Reading a GSKIP-domain surface through one minibinder

The most distinctive residue of this site is an aspartate, the only acidic side chain among the strand residues that the binder faces. Around it lie a phenylalanine, a methionine, valines and threonines, with an arginine close by in the sequence. The target is a GSKIP domain-containing protein from Mucorales, and the binder is a 68-residue minibinder. Every structure here is a model, and every outcome is a computed ranking, not a measured affinity.

Target sequence: MKFSTLSAELDAITREFDYGIVPGSATVFVRDEVNHLGRLDLTLLEGVMVIVEVTDQGYKVTSCSPLSHVDSALSTAQTVQAHLETPFESMESLLMTISPLFRERFQQELYSKLQSVQQTSSPPSAQTSHSPVLQHPSTILYSQNPHPNDPNNFDDLNHWIN
Starting binder: MKKEEMIKMVKEYVKEELKKRGIYDYKMWSYQFEDNILIAKAYNIDKDKIYIFKLEVKNGKVRLLLLN

The two are predicted to dock like this:
């Protein structure tokens, strides 16, 4: 039996963007194949929960709920409010537009995939058990500053280690 | 407190709060936002409405910080 294209797309969204949102926060709660309507919620790294509606018209945010009153959450909530009900052609473009931290994580994910392609195309070496730390390009715009809060110790539920 | 114990306390809290509102049929899920803060969500299919609870779990008690 074939699954519907909508249901499969919704499941893929919950997995594909986990690197750039609060991990494990994306949840599909409406799968209406008859009306070609999907709804999912997710939490942006800035601490803003959004509901995304997936239809034939694209991807749009229908609800914005800041989960704190810190400046980054309020600023991002304002950006989301400005784009409510605006359809985007992809989840990538939607998230790139509303979440500065998603943009940062997307850039990191892209670099990681490019390095993986380069390693796959290289001849294998028997002694590549670890790599030395490489210098990053000096042209990275965000200047390697971590989150102003505590990004290395964010206590993410999906990456919790004792 | 273990993560599983926090989740169980939160599920019970949300169940009782929704019961007060006459809501018995819903899907529920949660995730840990910070050390002692959980976000719990409940979707009432009949009303097409989602309830969002920001809950603090501390000293064996659940405290409501935000309900949308």
């Amino acid at each position: 039996m074939k699954f519907s294209t909508l249901s499969a797309e919704l499941d893929a969204i919950t997995r594909e963007f986990d690197y750039g949102i609060v991990p494990g926060s994306a949840t599909v709660f409406v799968r209406d194949e008859v009306n070609h309507l999907g709804r999912l919620d997710l939490t942006l790294l800035e601490g803003v929960m959004v509901i995304v509606e997936v239809t034939d018209q694209g991807y749009k945010v229908t609800s914005c709920s800041p989960l704190s009153h810190v400046d980054s959450a309020l600023s991002t909530a304002q950006t989301v409010q400005a784009h409510l009900e605006t359809p985007f052609e992809s989840m990538e473009s939607l998230l790139m537009t509303i979440s500065p931290l998603f943009r940062e994580r997307f850039q990191q994910e892209l670099y990681s995939k490019l390095q993986s392609v380069q390693q796959t195309s290289s001849p294998p070496s028997a002694q590549t058990s670890h790599s030395p730390v490489l210098q990053h390009p000096s042209t990275i715009l965000y200047s390697q500053n971590p989150h102003p809060n505590d990004p290395n110790n964010f206590d993410d539920l999906n990456h919790w280690i004792n | 407190m273990k993560k599983e114990e926090m989740i169980k306390m939160v599920k019970e809290y949300v169940k009782e709060e929704l019961k007060k509102r006459g809501i018995y049929d819903y899907k529920m899920w949660s995730y840990q936002f910070e050390d002692n803060i959980l976000i719990a969500k409940a979707y009432n299919i009949d009303k097409d409405k989602i309830y969002i609870f920001k809950l603090e779990v501390k000293n064996g008690k659940v405290r409501l910080l935000l309900l949308n």

The aspartate is target D41. Its neighbours in the strands include T27, F29, V30, R39, T43 and M49, while V22, G24, S25 and L67 sit in loops. The starting binder's pose is too uncertain for its contacts to be read, so the first comparisons begin with little structural footing.

The first variant carries D35->E, in a binder loop. What D35 touches in the starting design can't be said. The variant ranks about level with the start, which remains the incumbent. Its pose is no clearer, but the mutation keeps the negative charge and adds only a little length, which may be why so little changes.

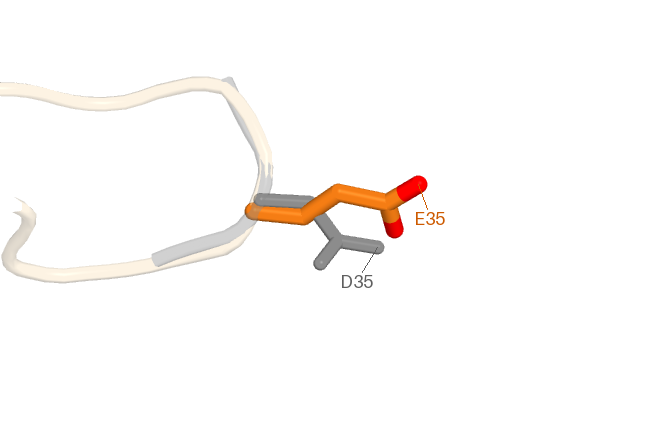
D35->E, with the old binder laid onto the new pose, the old side chain in gray and the new one in orange; no target residue (these are blue in the close-ups) is near enough to be drawn. In every panel, a dashed line is a polar contact in that particular model; a bond that most other predictions lack is treated as absent in the text.

Next comes I52->V, in the binder's third strand, again with no readable contacts for the old residue. This variant ranks higher and becomes the incumbent. V52 now sits against target M49. Both side chains are hydrophobic, so the difference probably lies in size, with the smaller one suiting this spot better.

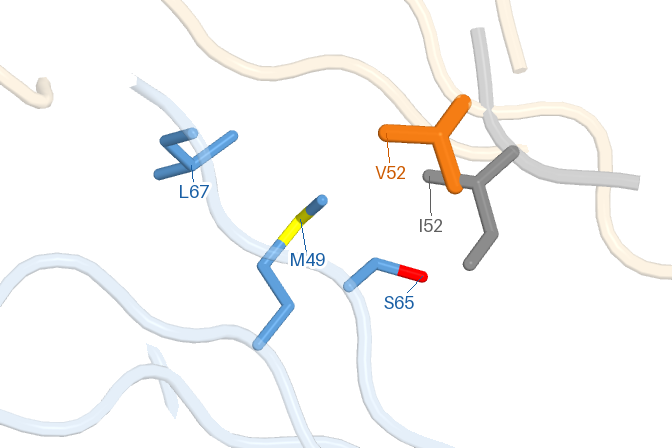
I52->V, drawn with target residues M49, S65 and L67.

The third variant has W29->S, in the first strand. In the incumbent, W29 packs against target T27, F29 and D41 and hydrogen-bonds to D41. Predicted binding is far weaker with serine, and the incumbent stays. The variant's pose can't be read with confidence, but serine is too small to replace the broad aromatic surface, a likely reason for the drop.

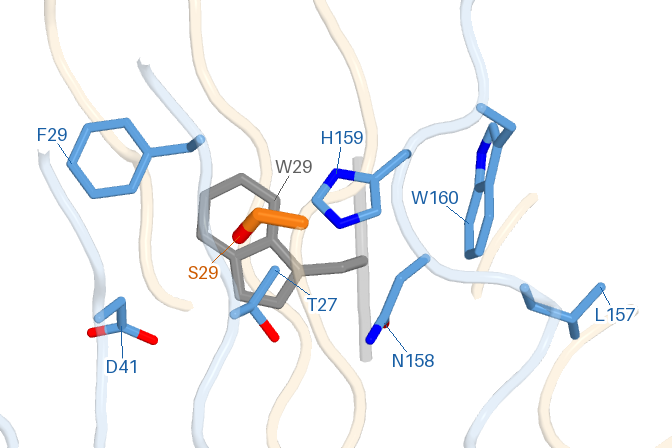
W29->S, with the variant laid onto the earlier design's pose, near target residues T27, F29, D41 and W160.

I50->L changes a third-strand residue that packs on target F29 and I51. The variant is predicted to bind worse, and the incumbent is kept. No reliable contacts can be listed for L50. Leucine and isoleucine match in size and polarity, so the different branching of the side chain is the likelier cause.

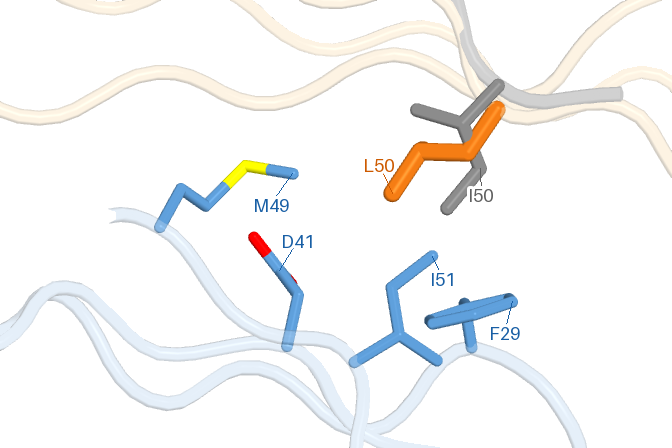
I50->L, drawn with target residues F29, D41, M49 and I51.

Three mutations then arrive together: K11->I in the first helix, D25->V in a loop and M28->W in the first strand. K11 packs on target W160, and D25 has no lasting contact. M28 also packs on W160, and its backbone hydrogen-bonds to the backbone of that residue. Computed binding goes down sharply, so the incumbent stands. The new pose is unclear, and the trio can't show which mutation does the harm.

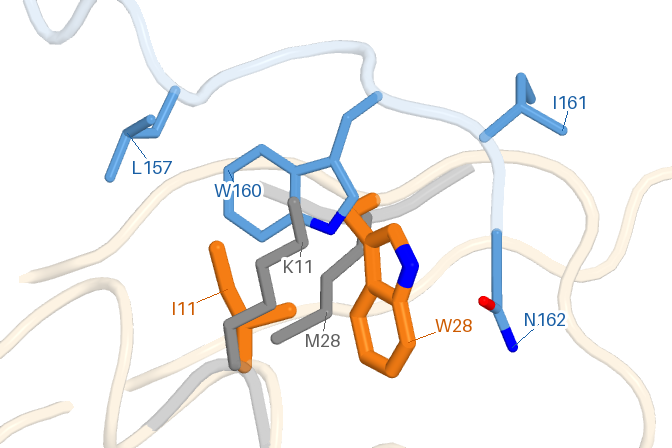
M28->W and K11->I, with the variant laid onto the earlier design's pose, near target residues L157, W160, I161 and N162.

D25->N tests that loop position alone, where the aspartate makes no steady contact with the target. The variant ranks higher and is the new incumbent. N25 makes no steady contact either. The pose shifts, and binder Y31 loses its packing on target G24. The mutation removes a negative charge, but the contacts don't explain the gain.

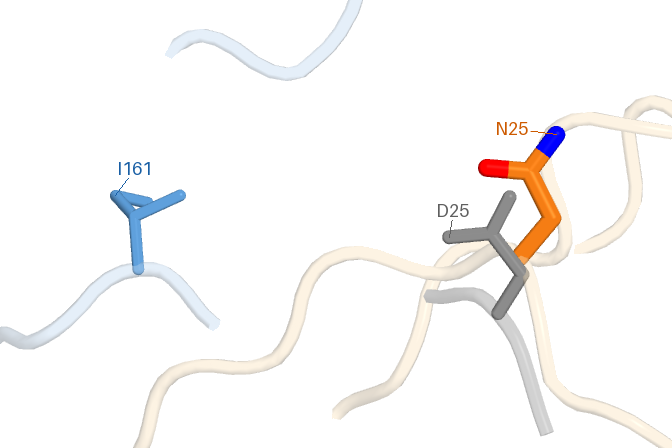
D25->N, drawn with target residue I161.

W29->S now returns on this new background, where W29 still packs on target T27, F29 and D41 and hydrogen-bonds to D41. The variant again ranks far lower, leaving the incumbent in place. Its pose is uncertain once more, and the same inference holds: serine offers too little surface where the tryptophan covers three target residues.

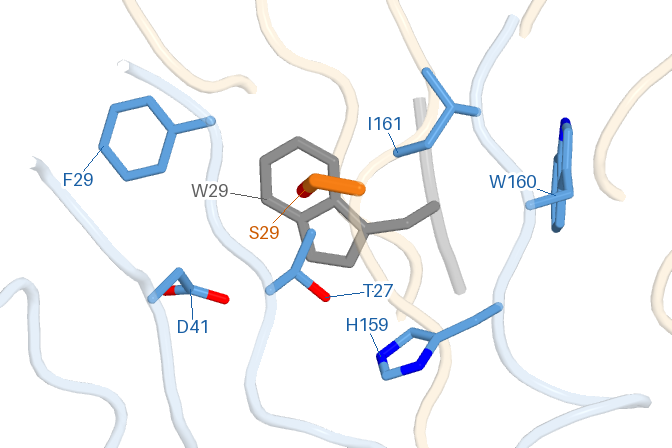
W29->S on the newer background, with the variant laid onto the earlier design's pose, near target residues T27, F29, D41 and W160.

The next variant combines Y26->V in a loop, Y31->R in the first strand and K54->Q in the third. Y26 has no steady contact. Y31 packs on target V22, S25 and T43 and hydrogen-bonds to T43, while the side chain of K54 hydrogen-bonds to the backbone of L67. Together the mutations are expected to hurt badly, and the incumbent is unchanged. No trustworthy contacts emerge. Arginine lacks tyrosine's aromatic ring, which may matter, but the blame can't be divided among the three.

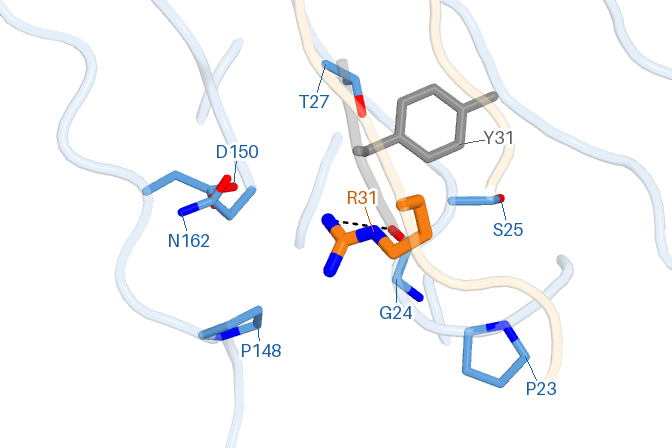
Y31->R, drawn with target residues including P23, G24, S25 and T27.

F33->P replaces a first-strand phenylalanine that packs on target G47 and L67. The variant ranks lower, and the incumbent holds. P33 has no steady contact with the target, and the pose moves. Proline is smaller and not aromatic, so the lost packing surface is a plausible cause.

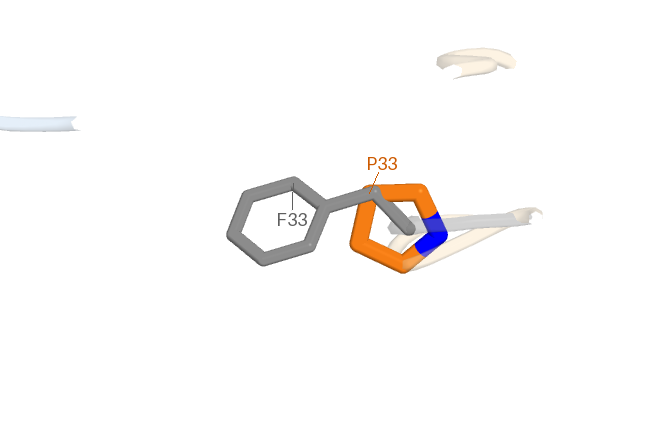
F33->P, with the old binder laid onto the new pose; no target residue is near enough to be drawn.

K3->D, in the first helix, is then paired with Y43->L, in the second strand. K3 has no steady contact, whereas Y43 packs on target F29 and V30. Predicted binding is much weaker, and the incumbent survives. The pose is not clear enough to show what L43 does. Leucine is hydrophobic but has no aromatic ring, a possible factor, though the charge reversal at position 3 came with it.

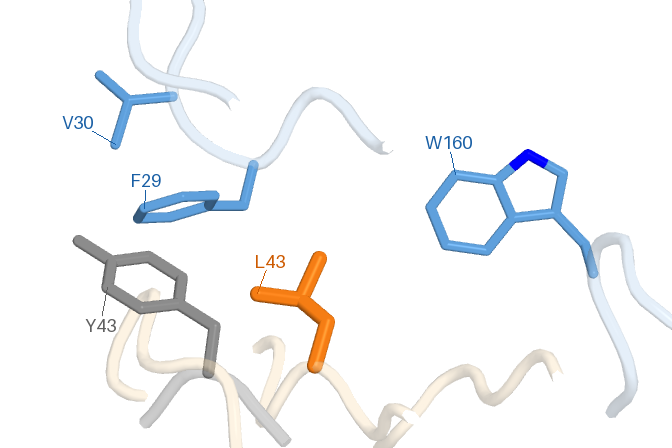
Y43->L, drawn with target residues F29, V30 and W160.

Q32->N shortens a first-strand side chain that only grazes target V22. Even so, the variant is predicted to bind far worse and is not carried forward. N32 grazes V22 just as Q32 did. As the pose shifts, W29 gains a hydrogen bond to T27 and binder L66 comes to pack on target L67, while F33 loses its packing on L67. With gains and losses mixed, the contacts don't account for so large a drop.

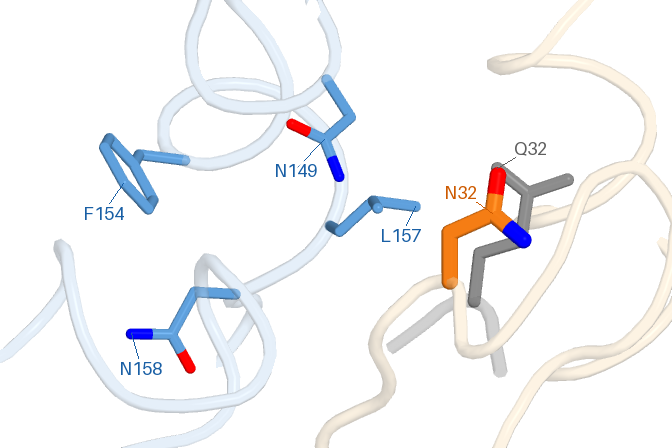
Q32->N, drawn with target residues N149, F154, L157 and N158.

The next variant has K3->E and K11->Q in the first helix and Y43->D in the second strand. K3 is without a steady contact, K11 packs on target W160, and Y43 packs on F29 and V30. Computed binding falls a long way, and the incumbent stays. The new contacts can't be read. D43, like L43 before it, lacks the aromatic ring, which may contribute, but neither variant isolates position 43.

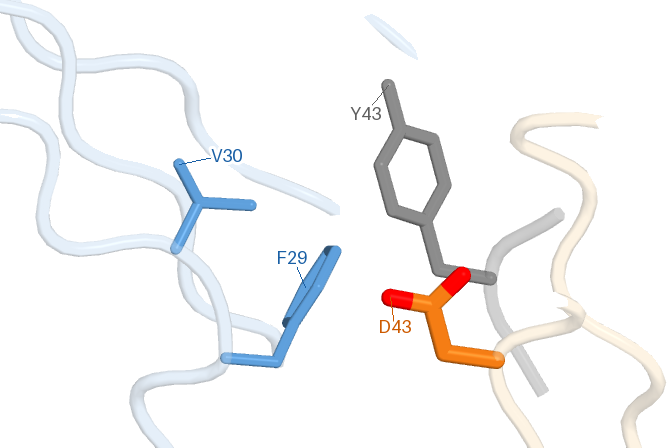
Y43->D, drawn with target residues F29 and V30.

I45->P, in a loop, and K49->H, in the third strand, come as a pair. Neither old residue has a steady contact with the target. The pair is expected to help: it ranks higher and becomes the incumbent. P45 and H49 don't touch the target steadily either, but the pose shifts. The backbones of Y24 and Y26 both hydrogen-bond to target N162, in Y26's case to its backbone, and K27's side chain hydrogen-bonds to the backbone of V28. These new bonds may underlie the gain, which belongs to the pair and not to either mutation alone.

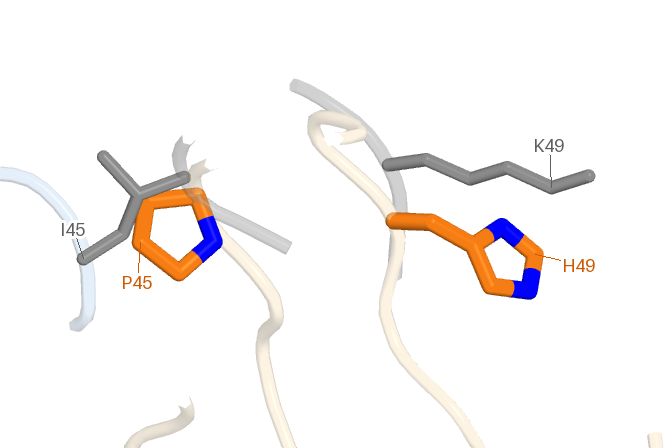
I45->P and K49->H; no target residue is near enough to be drawn.

Three more mutations follow: I7->K and K20->R in the first helix, and L66->Q in the fourth strand. I7 packs on target L157, while K20 and L66 have no steady contact. The variant ranks higher and takes over as the incumbent. None of the three new residues has a steady contact, and the shifted pose loses the Y24 and Y26 bonds to N162, along with Y26's packing there. The contacts therefore don't explain the improvement, and the credit can't be split.

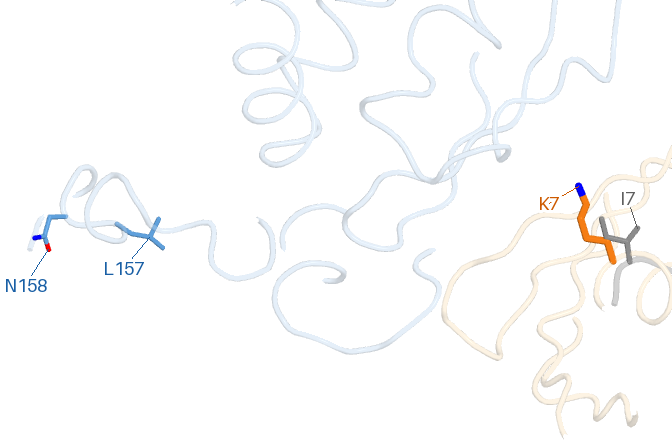
I7->K, drawn with target residues L157 and N158.

K41->T sits in the second strand, opposite the aspartate that opened this account. K41 forms a salt bridge with target D41 and packs on D41 and M49. Predicted binding is far weaker with threonine, so the incumbent remains. The variant's pose is uncertain, but threonine has no charge with which to answer D41, and that is the probable reason.

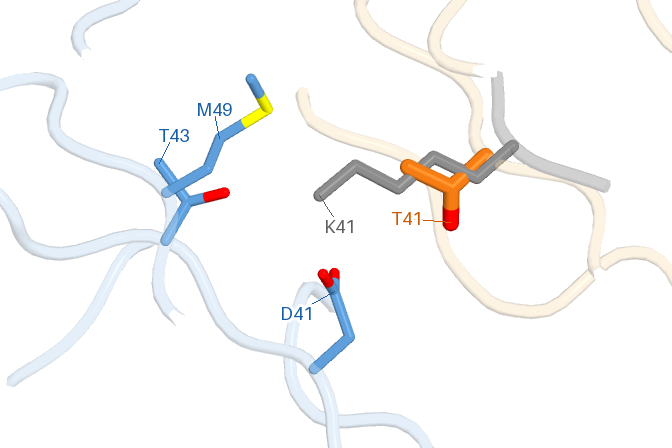
K41->T, with the variant laid onto the earlier design's pose, near target residues D41, T43 and M49.

V10->A in the first helix is next joined by W29->S and I50->L. V10 has no steady contact. W29 hydrogen-bonds to target T27 and packs on T27, F29 and D41, and I50 packs on F29. The variant ranks far lower, and the incumbent is retained. S29 only brushes T27, whereas L50 reaches F29, D41 and I51, and K41 gains hydrogen bonds to T27 and to the backbone of S25. Those additions don't rescue the variant. The lost tryptophan surface is a likely contributor, given the two single tests of W29->S.

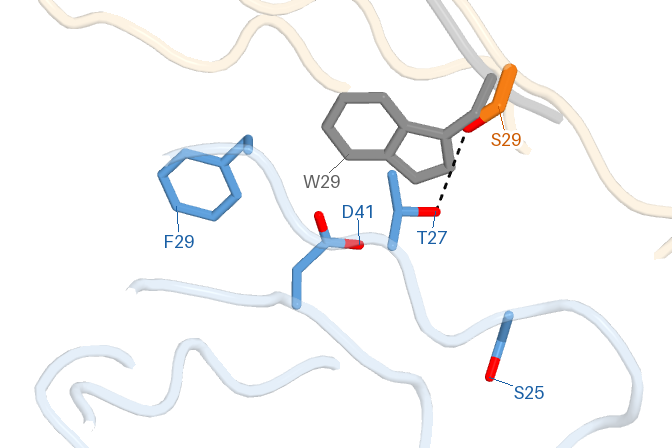
W29->S, drawn with target residues S25, T27, F29 and D41.

K11->R and K19->R are two first-helix swaps that preserve positive charge. Neither lysine has a steady contact in the current incumbent. The variant ranks about the same, so the incumbent is not replaced. R11 packs on target W160 in a shifted pose, while R19 still has no steady contact. The unchanged charge fits the flat result.

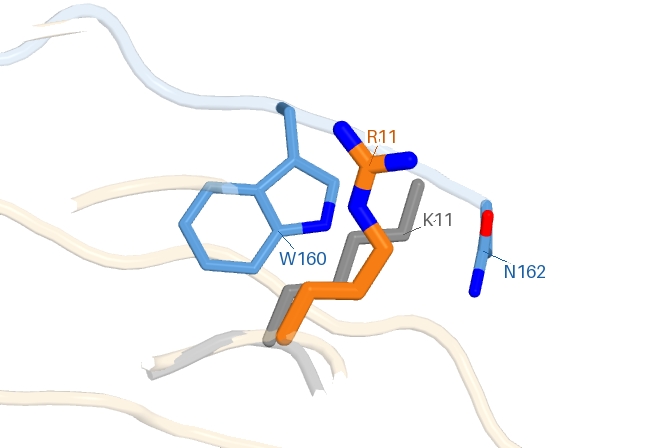
K11->R, with the old binder laid onto the new pose, near target residues W160 and N162.

Another variant brings S30->R in the first strand together with D48->N and I50->L in the third. S30 just grazes target G24, D48 forms a salt bridge with R39, and I50 packs on F29. Computed binding drops steeply, and the incumbent keeps its place. The pose gives no dependable contacts. Asparagine is neutral and can't keep the salt bridge to R39, which may be part of the cost, but the three effects are not separated.

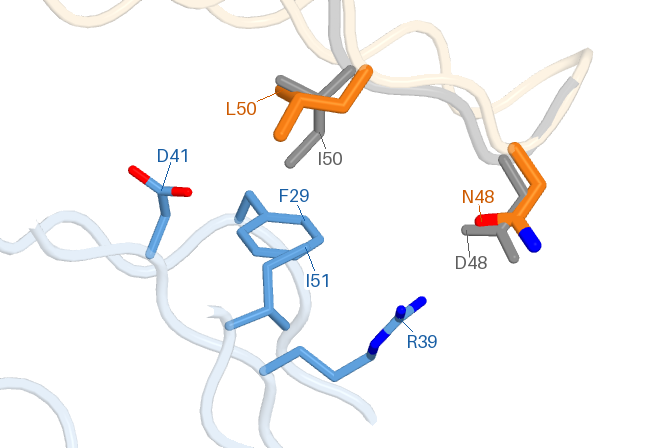
I50->L and D48->N, with the variant laid onto the earlier design's pose, near target residues F29, R39, D41 and I51.

The overall best is therefore the variant with I7->K, K20->R and L66->Q, built on I52->V, D25->N, I45->P and K49->H. It ranks far higher than the starting design, and its modelled interface is confident.

Final binder: MKKEEMKKMVKEYVKEELKRRGIYNYKMWSYQFEDNILIAKAYNPDKDHIYVFKLEVKNGKVRLLQLN

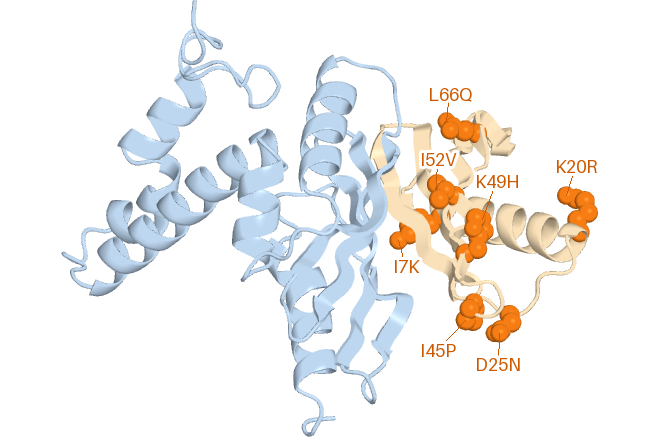
The whole final complex, target in pale blue and binder in pale orange, with the side chains that differ from the start shown as orange spheres.

The predictions favor a binder that meets this surface with three strands. In the first, W29 covers target T27, F29 and D41, Y31 meets V22, G24, S25 and T43, and F33 packs on V22, G47 and L67. These positions call for large aromatic side chains. The evidence is firmest at 29, where serine alone fails badly twice, and proline alone also hurts at 33. At 31 the case rests on a group of mutations.

In the second strand, K41 should stay long and positively charged to pair with target D41. Y43 covers F29 and V30, and an aromatic ring looks preferable there, though its replacements were never tested alone. I39 packs on L67 and is untested. In the third strand, an acid at 48 suits R39, and K54 reaches the backbone of L67, but both are supported only by the contacts and by grouped mutations. Isoleucine is favored over leucine at 50, and valine over isoleucine at 52, beside M49.

What to avoid, on these predictions, is trimming W29, removing the charge of K41 or putting proline at 33. Q32 also deserves caution, since shortening it costs a great deal for no clear reason. Away from the main contacts there is more freedom: asparagine is favored at 25, and arginine appears tolerated at 11 and 19. The gains from the changes at 45 and 49, and from those at 7, 20 and 66, are best treated as belonging to each group as a whole.